# Mutating a minibinder against bacterial Pirin

The starting design is a helical minibinder of 91 residues that rests its second and fourth helices against bacterial Pirin, of which the sequence below may be a single domain.

Target sequence: MEPISPGEILVEEYMRPYGLSQNAVAAAIGVDPMRISQIVRGTRAISADTALRLSRLFGTSDLFWLNLQDRYEIERLHDTMGPVLERIEPVRT

Starting design: MMEKLEELAEKIKSIKTAPDLFKRISELADRLKKVETEEELEENKKIAEKLEEIAKRFPPRAAEAAQYNLENIQADAEKLEKILEERRKRQ

Co-folded model of the target and the binder:
């Protein structure tokens, strides 16, 4: 199952319905348009700085965008990191 | 507090768009940080359950994004529940 990227939510649930271009979002939060385009394409992770700016713009909680980013990264890594993780021994308690 | 959670319970009745849904979920997450009693925590969990049901009525991608955030809220609520239980036992 394909994980949901934060970029997809940004585009499909905010930008498209609100008629906001990538340049408009970038200008609104005070960042380089390249940052927004990379997030939309999924080639750039949302940093805490960007997440706070997006949360302010769209009225979401501080962690909203970071929660999406974290789940996206973890789910993608599970597809490829199985053997590496199996070699790590849990700490004994 | 309880008044803020009751306001949120009313607002979820009128959710129409995915941004509305995400905003209510976000408000619930923020209110969880201010929960001080087991009663408030139980109300928070009930609202989270209602939001999970509402999210299922949205397109799959929006529903999944909502679920990711609701799962974090439920996990944090479970951790807080144990903390409040331990405090009650010591007092």
């Amino acid at each position: 199952m394909e994980p949901i990227s934060p970029g997809e939510i940004l585009v499909e649930e905010y930008m498209r319905p609100y008629g906001l271009s990538q340049n408009a979002v970038a200008a609104a939060i005070g960042v380089d348009p390249m940052r927004i385009s990379q997030i939309v394409r999924g080639t750039r992770a949302i940093s805490a700085d960007t997440a706070l700016r997006l949360s302010r713009l769209f009225g979401t909680s501080d962690l909203f965008w970071l929660n999406l980013q974290d789940r996206y990264e973890i789910e993608r890594l599970h597809d490829t990191m199985g053997p590496v993780l199996e070699r790590i021994e849990p700490v004994r308690t | 507090m309880m008044e803020k959670l009751e306001e949120l319970a009313e607002k979820i009745k009128s959710i129409k768009t995915a941004p509305d849904l995400f905003k209510r979920i976000s408000e619930l997450a923020d209110r969880l940080k201010k929960v001080e009693t087991e009663e408030e925590l139980e109300e928070n969990k009930k609202i989270a359950e209602k939001l999970e049901e509402i999210a299922k009525r949205f397109p799959p991608r929006a529903a999944e994004a909502a679920q990711y955030n609701l799962e974090n809220i439920q996990a944090d609520a479970e951790k807080l529940e144990k903390i409040l239980e331990e405090r009650r036992k010591r007092q």

All structures and binding effects here are computed, and would need checking by experiment.

On binder helix 2, A18, P19 and F22 cover a patch formed by target I9, E13, Y14, Y18 and F64, while S26 meets the target loop at T60 and S61. Helix 4 runs from R61, paired with target E8, to E71 and N72, which engage target R71 and N67. Each step mutates the running best and is compared with it.

## E64R

Where E64R is made, the binder's predicted affinity climbs. The original glutamate, on helix 4, touches target I4 but lies near the like charge of target E75. Arginine keeps the I4 contact, reaches target M1 and forms a salt bridge with E75, so the gain probably comes from turning repulsion into attraction.

Nearby, binder R61 gives up a backbone hydrogen bond to target E2 and settles against E8, I9 and E12, while binder F22 loses touch with I9. This variant becomes the running best.

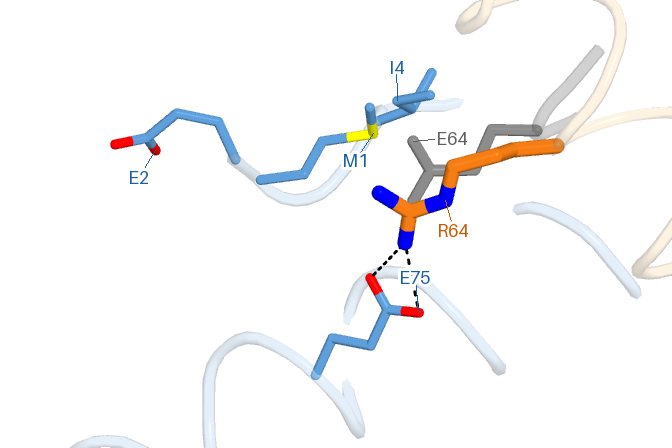
E64R, with the old side chain in gray, the new one in orange, and target M1, E2, I4 and E75 in blue. These views use one predicted model apiece and draw its polar contacts as dashes; the text goes by what most predictions agree on, which may be fewer bonds.

## F22Y/S26Y

With F22Y/S26Y, predicted binding goes down sharply. Beforehand, binder F22 lies against target E13, Y14 and F64, and binder S26 hydrogen bonds to the backbone of target S61. The variant has no reliable bound arrangement. The added bulk may crowd helix 2 off the surface, though neither tyrosine can be blamed alone.

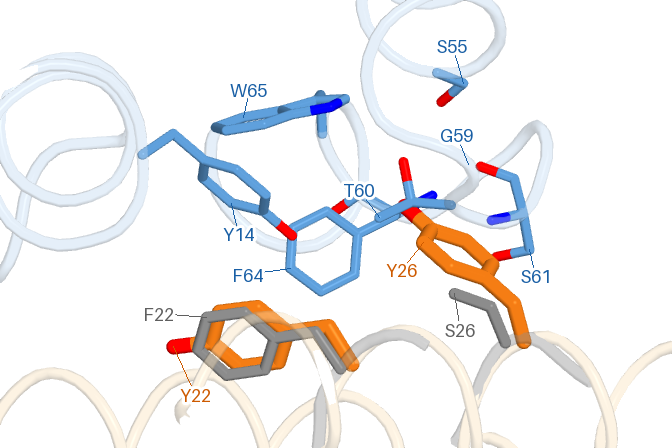
F22Y/S26Y laid onto the earlier pose, with target residues including Y14, T60, S61 and F64.

## N69Q/E71D

Carrying N69Q/E71D, the design is expected to bind the target more readily. On helix 4, the longer glutamine keeps the contact with target F64 and the hydrogen bond to target N67, and adds a bond to the F64 backbone. Aspartate preserves the salt bridge with target R71, while binder Y68 loses contact with target L68. The new hydrogen bond is a plausible cause, but the mutations are not tested apart. Both are carried forward.

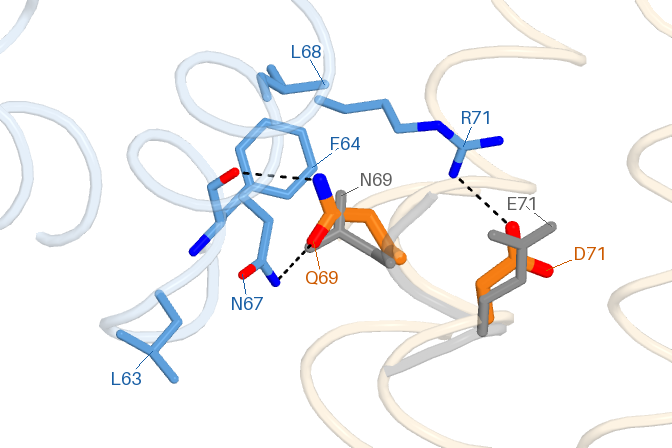
N69Q/E71D beside target L63, F64, N67, L68 and R71.

## S26N/A62N/Y68S

Where S26N/A62N/Y68S is made, modelled affinity falls steeply. In the running best, S26 fits against the target loop, A62 grazes target E13, and Y68 lies along target R71 while hydrogen bonding to target E75. The variant cannot be placed with confidence. Serine is probably too short to do the tyrosine's work, and either asparagine could add crowding.

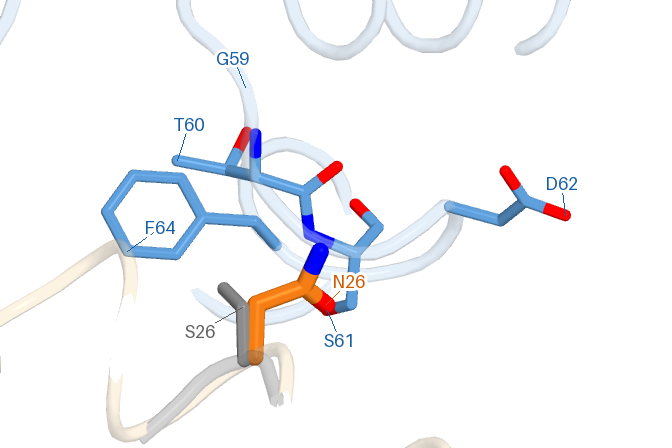
S26N laid onto the earlier pose, near target G59, T60, S61, D62 and F64.

## R61N/D71H/N72P

With R61N/D71H/N72P, computed binding drops a long way. The mutations remove the side chains that form salt bridges with target E8, E13 and R71, along with binder N72's hydrogen bond to target N67. Proline may also distort helix 4. No dependable complex emerges to separate these effects.

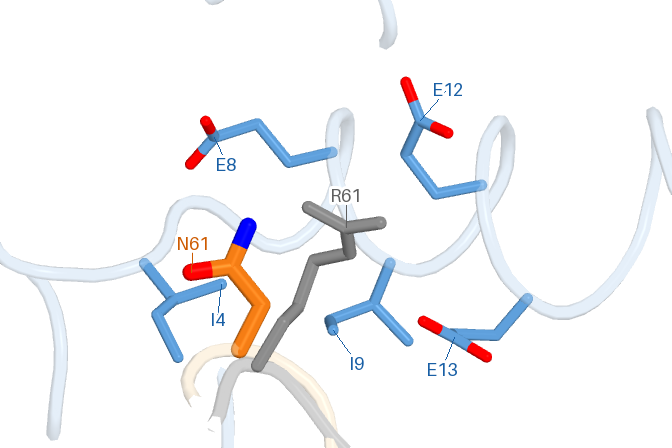
R61N beside target I4, E8, I9, E12 and E13.

## K50E

Carrying K50E, the design is predicted to bind about as before. Neither residue at this helix 3 position makes lasting contact with the target. A hydrogen bond from binder K23 to the backbone of target G59 disappears at no evident cost. The mutation is not kept.

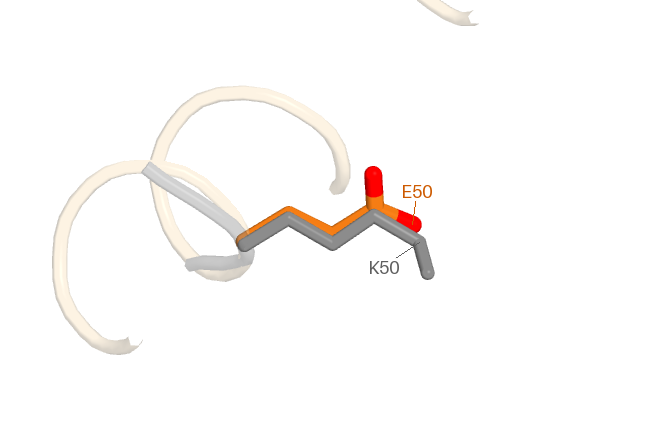
K50E, with no target residue close enough to draw.

## E49A

Where E49A is made, predicted affinity is essentially preserved. This helix 3 position also has no steady hold on the target with either side chain, which probably explains its tolerance. The running best is unchanged.

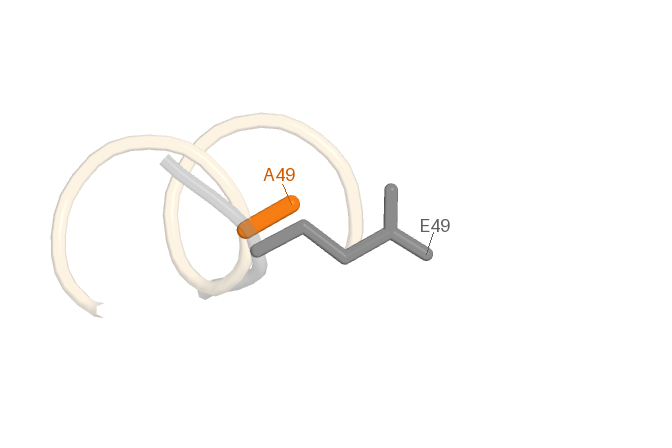
E49A, with no target residue within drawing range.

## S26D/R61Y/Y68R

With S26D/R61Y/Y68R, modelled binding goes down heavily. The variant has no trustworthy placement, so the old contacts are the only guide. Tyrosine cannot replace binder R61's salt bridges to target E8 and E13, aspartate brings a charge to the backbone of target S61, and arginine at binder position 68 would lie beside the like charge of target R71. Any of these could contribute.

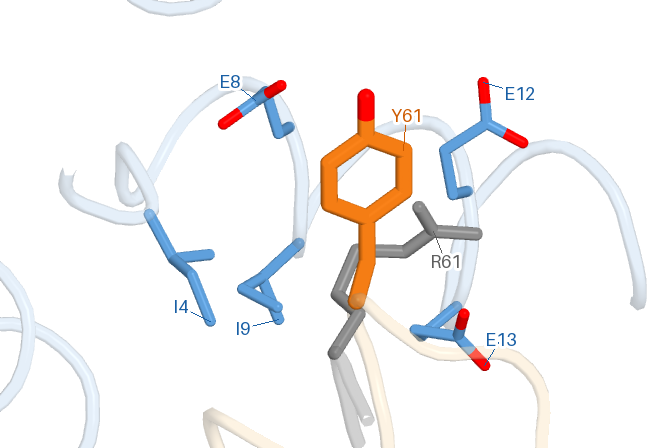
R61Y beside target I4, E8, I9, E12 and E13.

## A18N

Carrying A18N, the design is expected to bind far less readily. The alanine on helix 2 rests against target E13, and this mutation alone leaves the bound arrangement uncertain. The site may have room for a methyl group but not for a larger, polar amide.

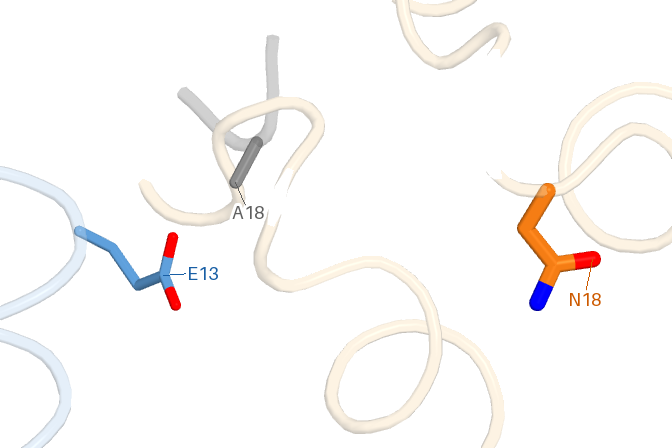
A18N laid onto the earlier pose, next to target E13.

## F22H/S26Y/Q69L

Where F22H/S26Y/Q69L is made, computed affinity plunges. No convincing complex is found. Histidine offers target Y14 and F64 a more polar ring than phenylalanine, tyrosine may crowd the loop that binder S26 fits, and leucine cannot make glutamine's hydrogen bonds to target F64 and N67. Their shares of the loss are unknown.

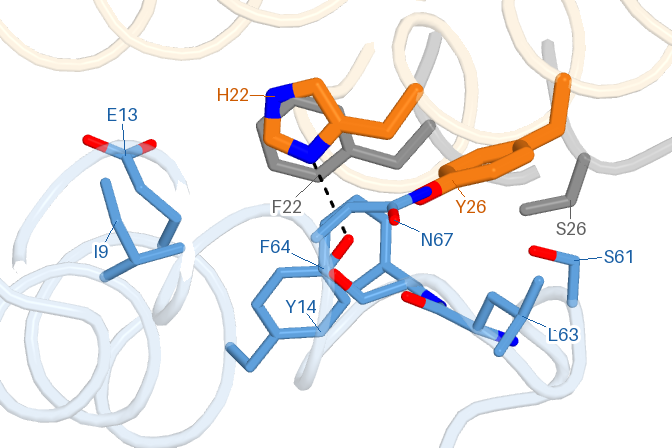
F22H/S26Y with target residues including E13, Y14, S61 and F64.

## F22N

With F22N, predicted binding goes down steeply. The ring that lay against target E13, Y14 and F64 is gone, and the binder has no well-defined position. Because this mutation stands alone, it suggests that the target's aromatic patch needs a large, nonpolar partner.

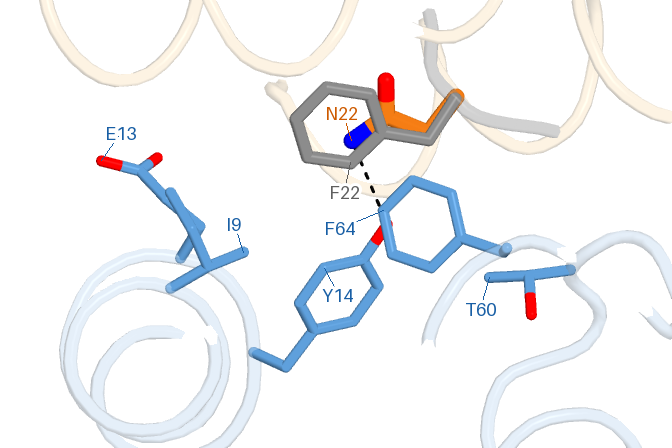
F22N among target I9, E13, Y14, T60 and F64.

## R61H/R64F

Carrying R61H/R64F, the design is modelled to bind much less readily. The binder's arginines pair with target E8, E13 and E75 and lie over target I4, and without them no reliable fit appears. Rings can cover nonpolar surface, but phenylalanine is neutral and histidine mostly so, making lost charge pairing a likely cause.

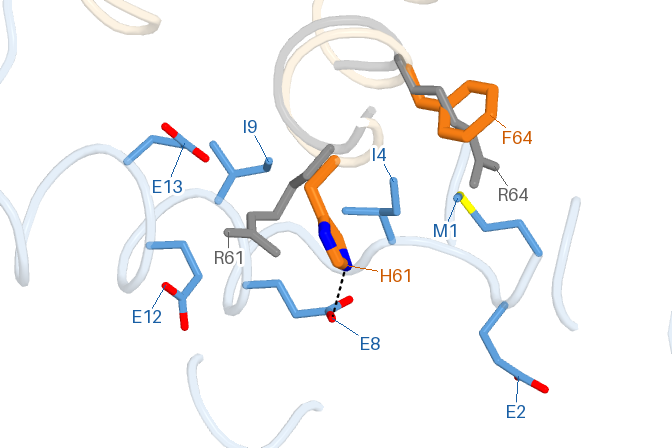
R61H/R64F with target residues including M1, I4, E8, E12 and E13.

## F22Y/Q69F

Where F22Y/Q69F is made, predicted affinity falls sharply. Binder Y22 still meets target Y14 and F64 but leaves E13. Binder F69 touches target F64, N67 and L68 without glutamine's hydrogen bonds. Binder K23 and S26 also lose their bonds to the target backbone, and S26 parts from target T60. The added nonpolar contact apparently cannot repay these losses.

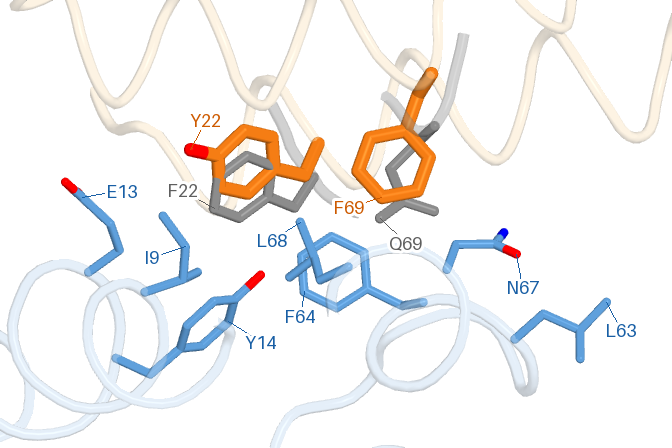
F22Y/Q69F with target residues including E13, Y14, F64, N67 and L68.

## K23R

With K23R, computed binding stays about level. This helix 2 residue shifts its hydrogen bond from the backbone of target G59 to that of F58, seemingly an even exchange. The running best retains lysine.

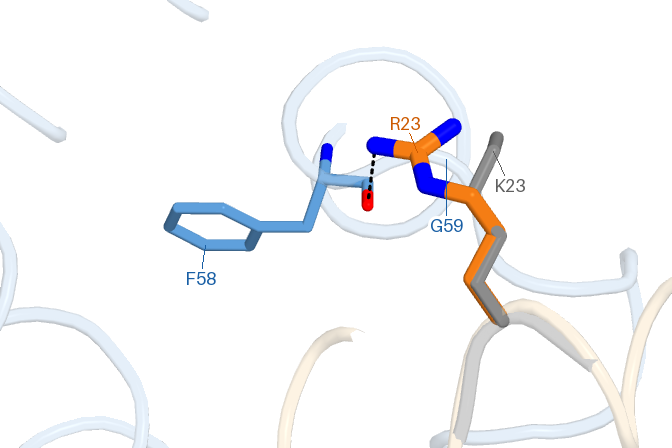
K23R beside target F58 and G59.

## R64K/Q69M

Carrying R64K/Q69M, the design is predicted to bind far less readily. Lysine keeps the contacts with target M1 and I4 and the salt bridge with E75, but loses arginine's hydrogen bond to the target E2 backbone. Methionine touches target F64 without bonding to it or to N67. Binder K23 and S26 again lose their hydrogen bonds to the target loop. Matching charge and approximate size thus seems insufficient when hydrogen bonds are sacrificed.

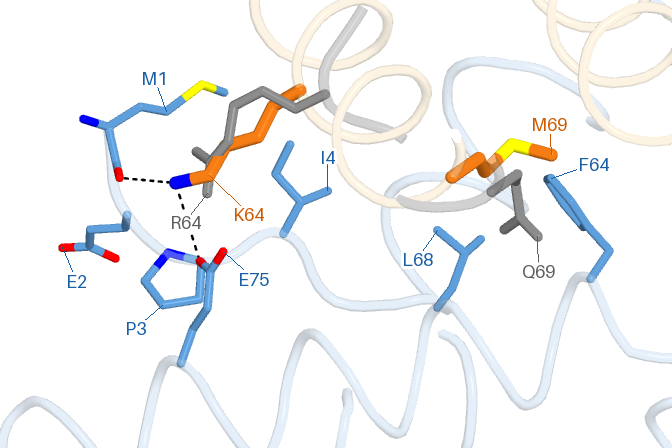
R64K/Q69M with target residues including M1, E2, I4, F64 and E75.

## P19G/K23D/R61N

Where P19G/K23D/R61N is made, modelled affinity drops greatly. Glycine removes the ring resting on target Y14 and Y18, aspartate cannot donate lysine's hydrogen bond to target G59, and asparagine lacks the charge to pair with target E8 and E13. The variant's placement is uncertain, and no single cause can be assigned.

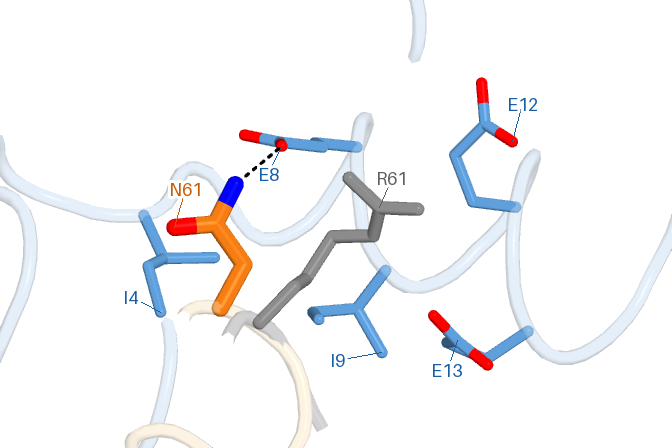
R61N with target I4, E8, I9, E12 and E13.

## E43K/N72V/I83E

With E43K/N72V/I83E, predicted binding goes up. Binder positions 43, on helix 3, and 83, on helix 4, make no persistent target contact before or after. Valine only brushes target N67, to which asparagine was hydrogen bonded, and binder K23 loses its bond to target G59. The contacts do not explain the gain. All three mutations enter the running best.

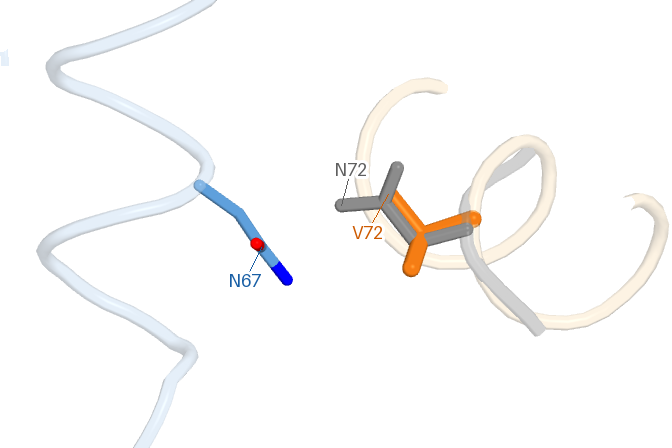
N72V next to target N67.

## E43K/E64R/N69Q/E71D/N72V/I83E together

The overall best design carries these six mutations. It is predicted to bind far better than the starting design, and its interface is modelled with confidence.

Final design: MMEKLEELAEKIKSIKTAPDLFKRISELADRLKKVETEEELEKNKKIAEKLEEIAKRFPPRAARAAQYQLDVIQADAEKLEKELEERRKRQ

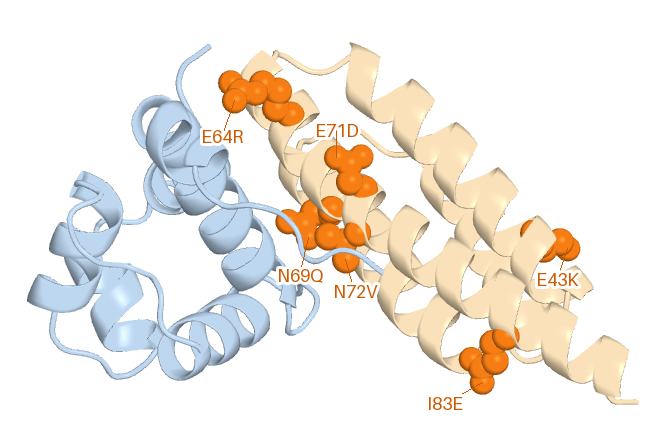
The final complex, with the target in pale blue, the binder in pale orange and the side chains that differ from the start as orange spheres.

## What this target wants from a binder

On helix 4, the predictions favor arginines at binder positions 61 and 64, which pair with target E8, E12, E13 and E75 while covering target M1, I4 and I9. They also favor a hydrogen-bonding glutamine at 69, facing target F64 and N67. Binder A65 against target I9, Y68 bonded to target E75, and an acid at 71 opposite target R71 complete this face, though none of these is tested alone.

On helix 2, they favor phenylalanine at 22 against target Y14 and F64, and a small alanine at 18. Combined mutations give weaker support for proline at 19 and a compact serine at 26. Binder positions 23, 49 and 50 tolerate the single mutations tried, and the hydrogen bond from 72 appears dispensable.

The predictions argue against an acid facing target E75, losing the arginines, a more polar residue at binder position 22, added bulk at 18 or 26, and trading the hydrogen bonds at 69 for nonpolar contact.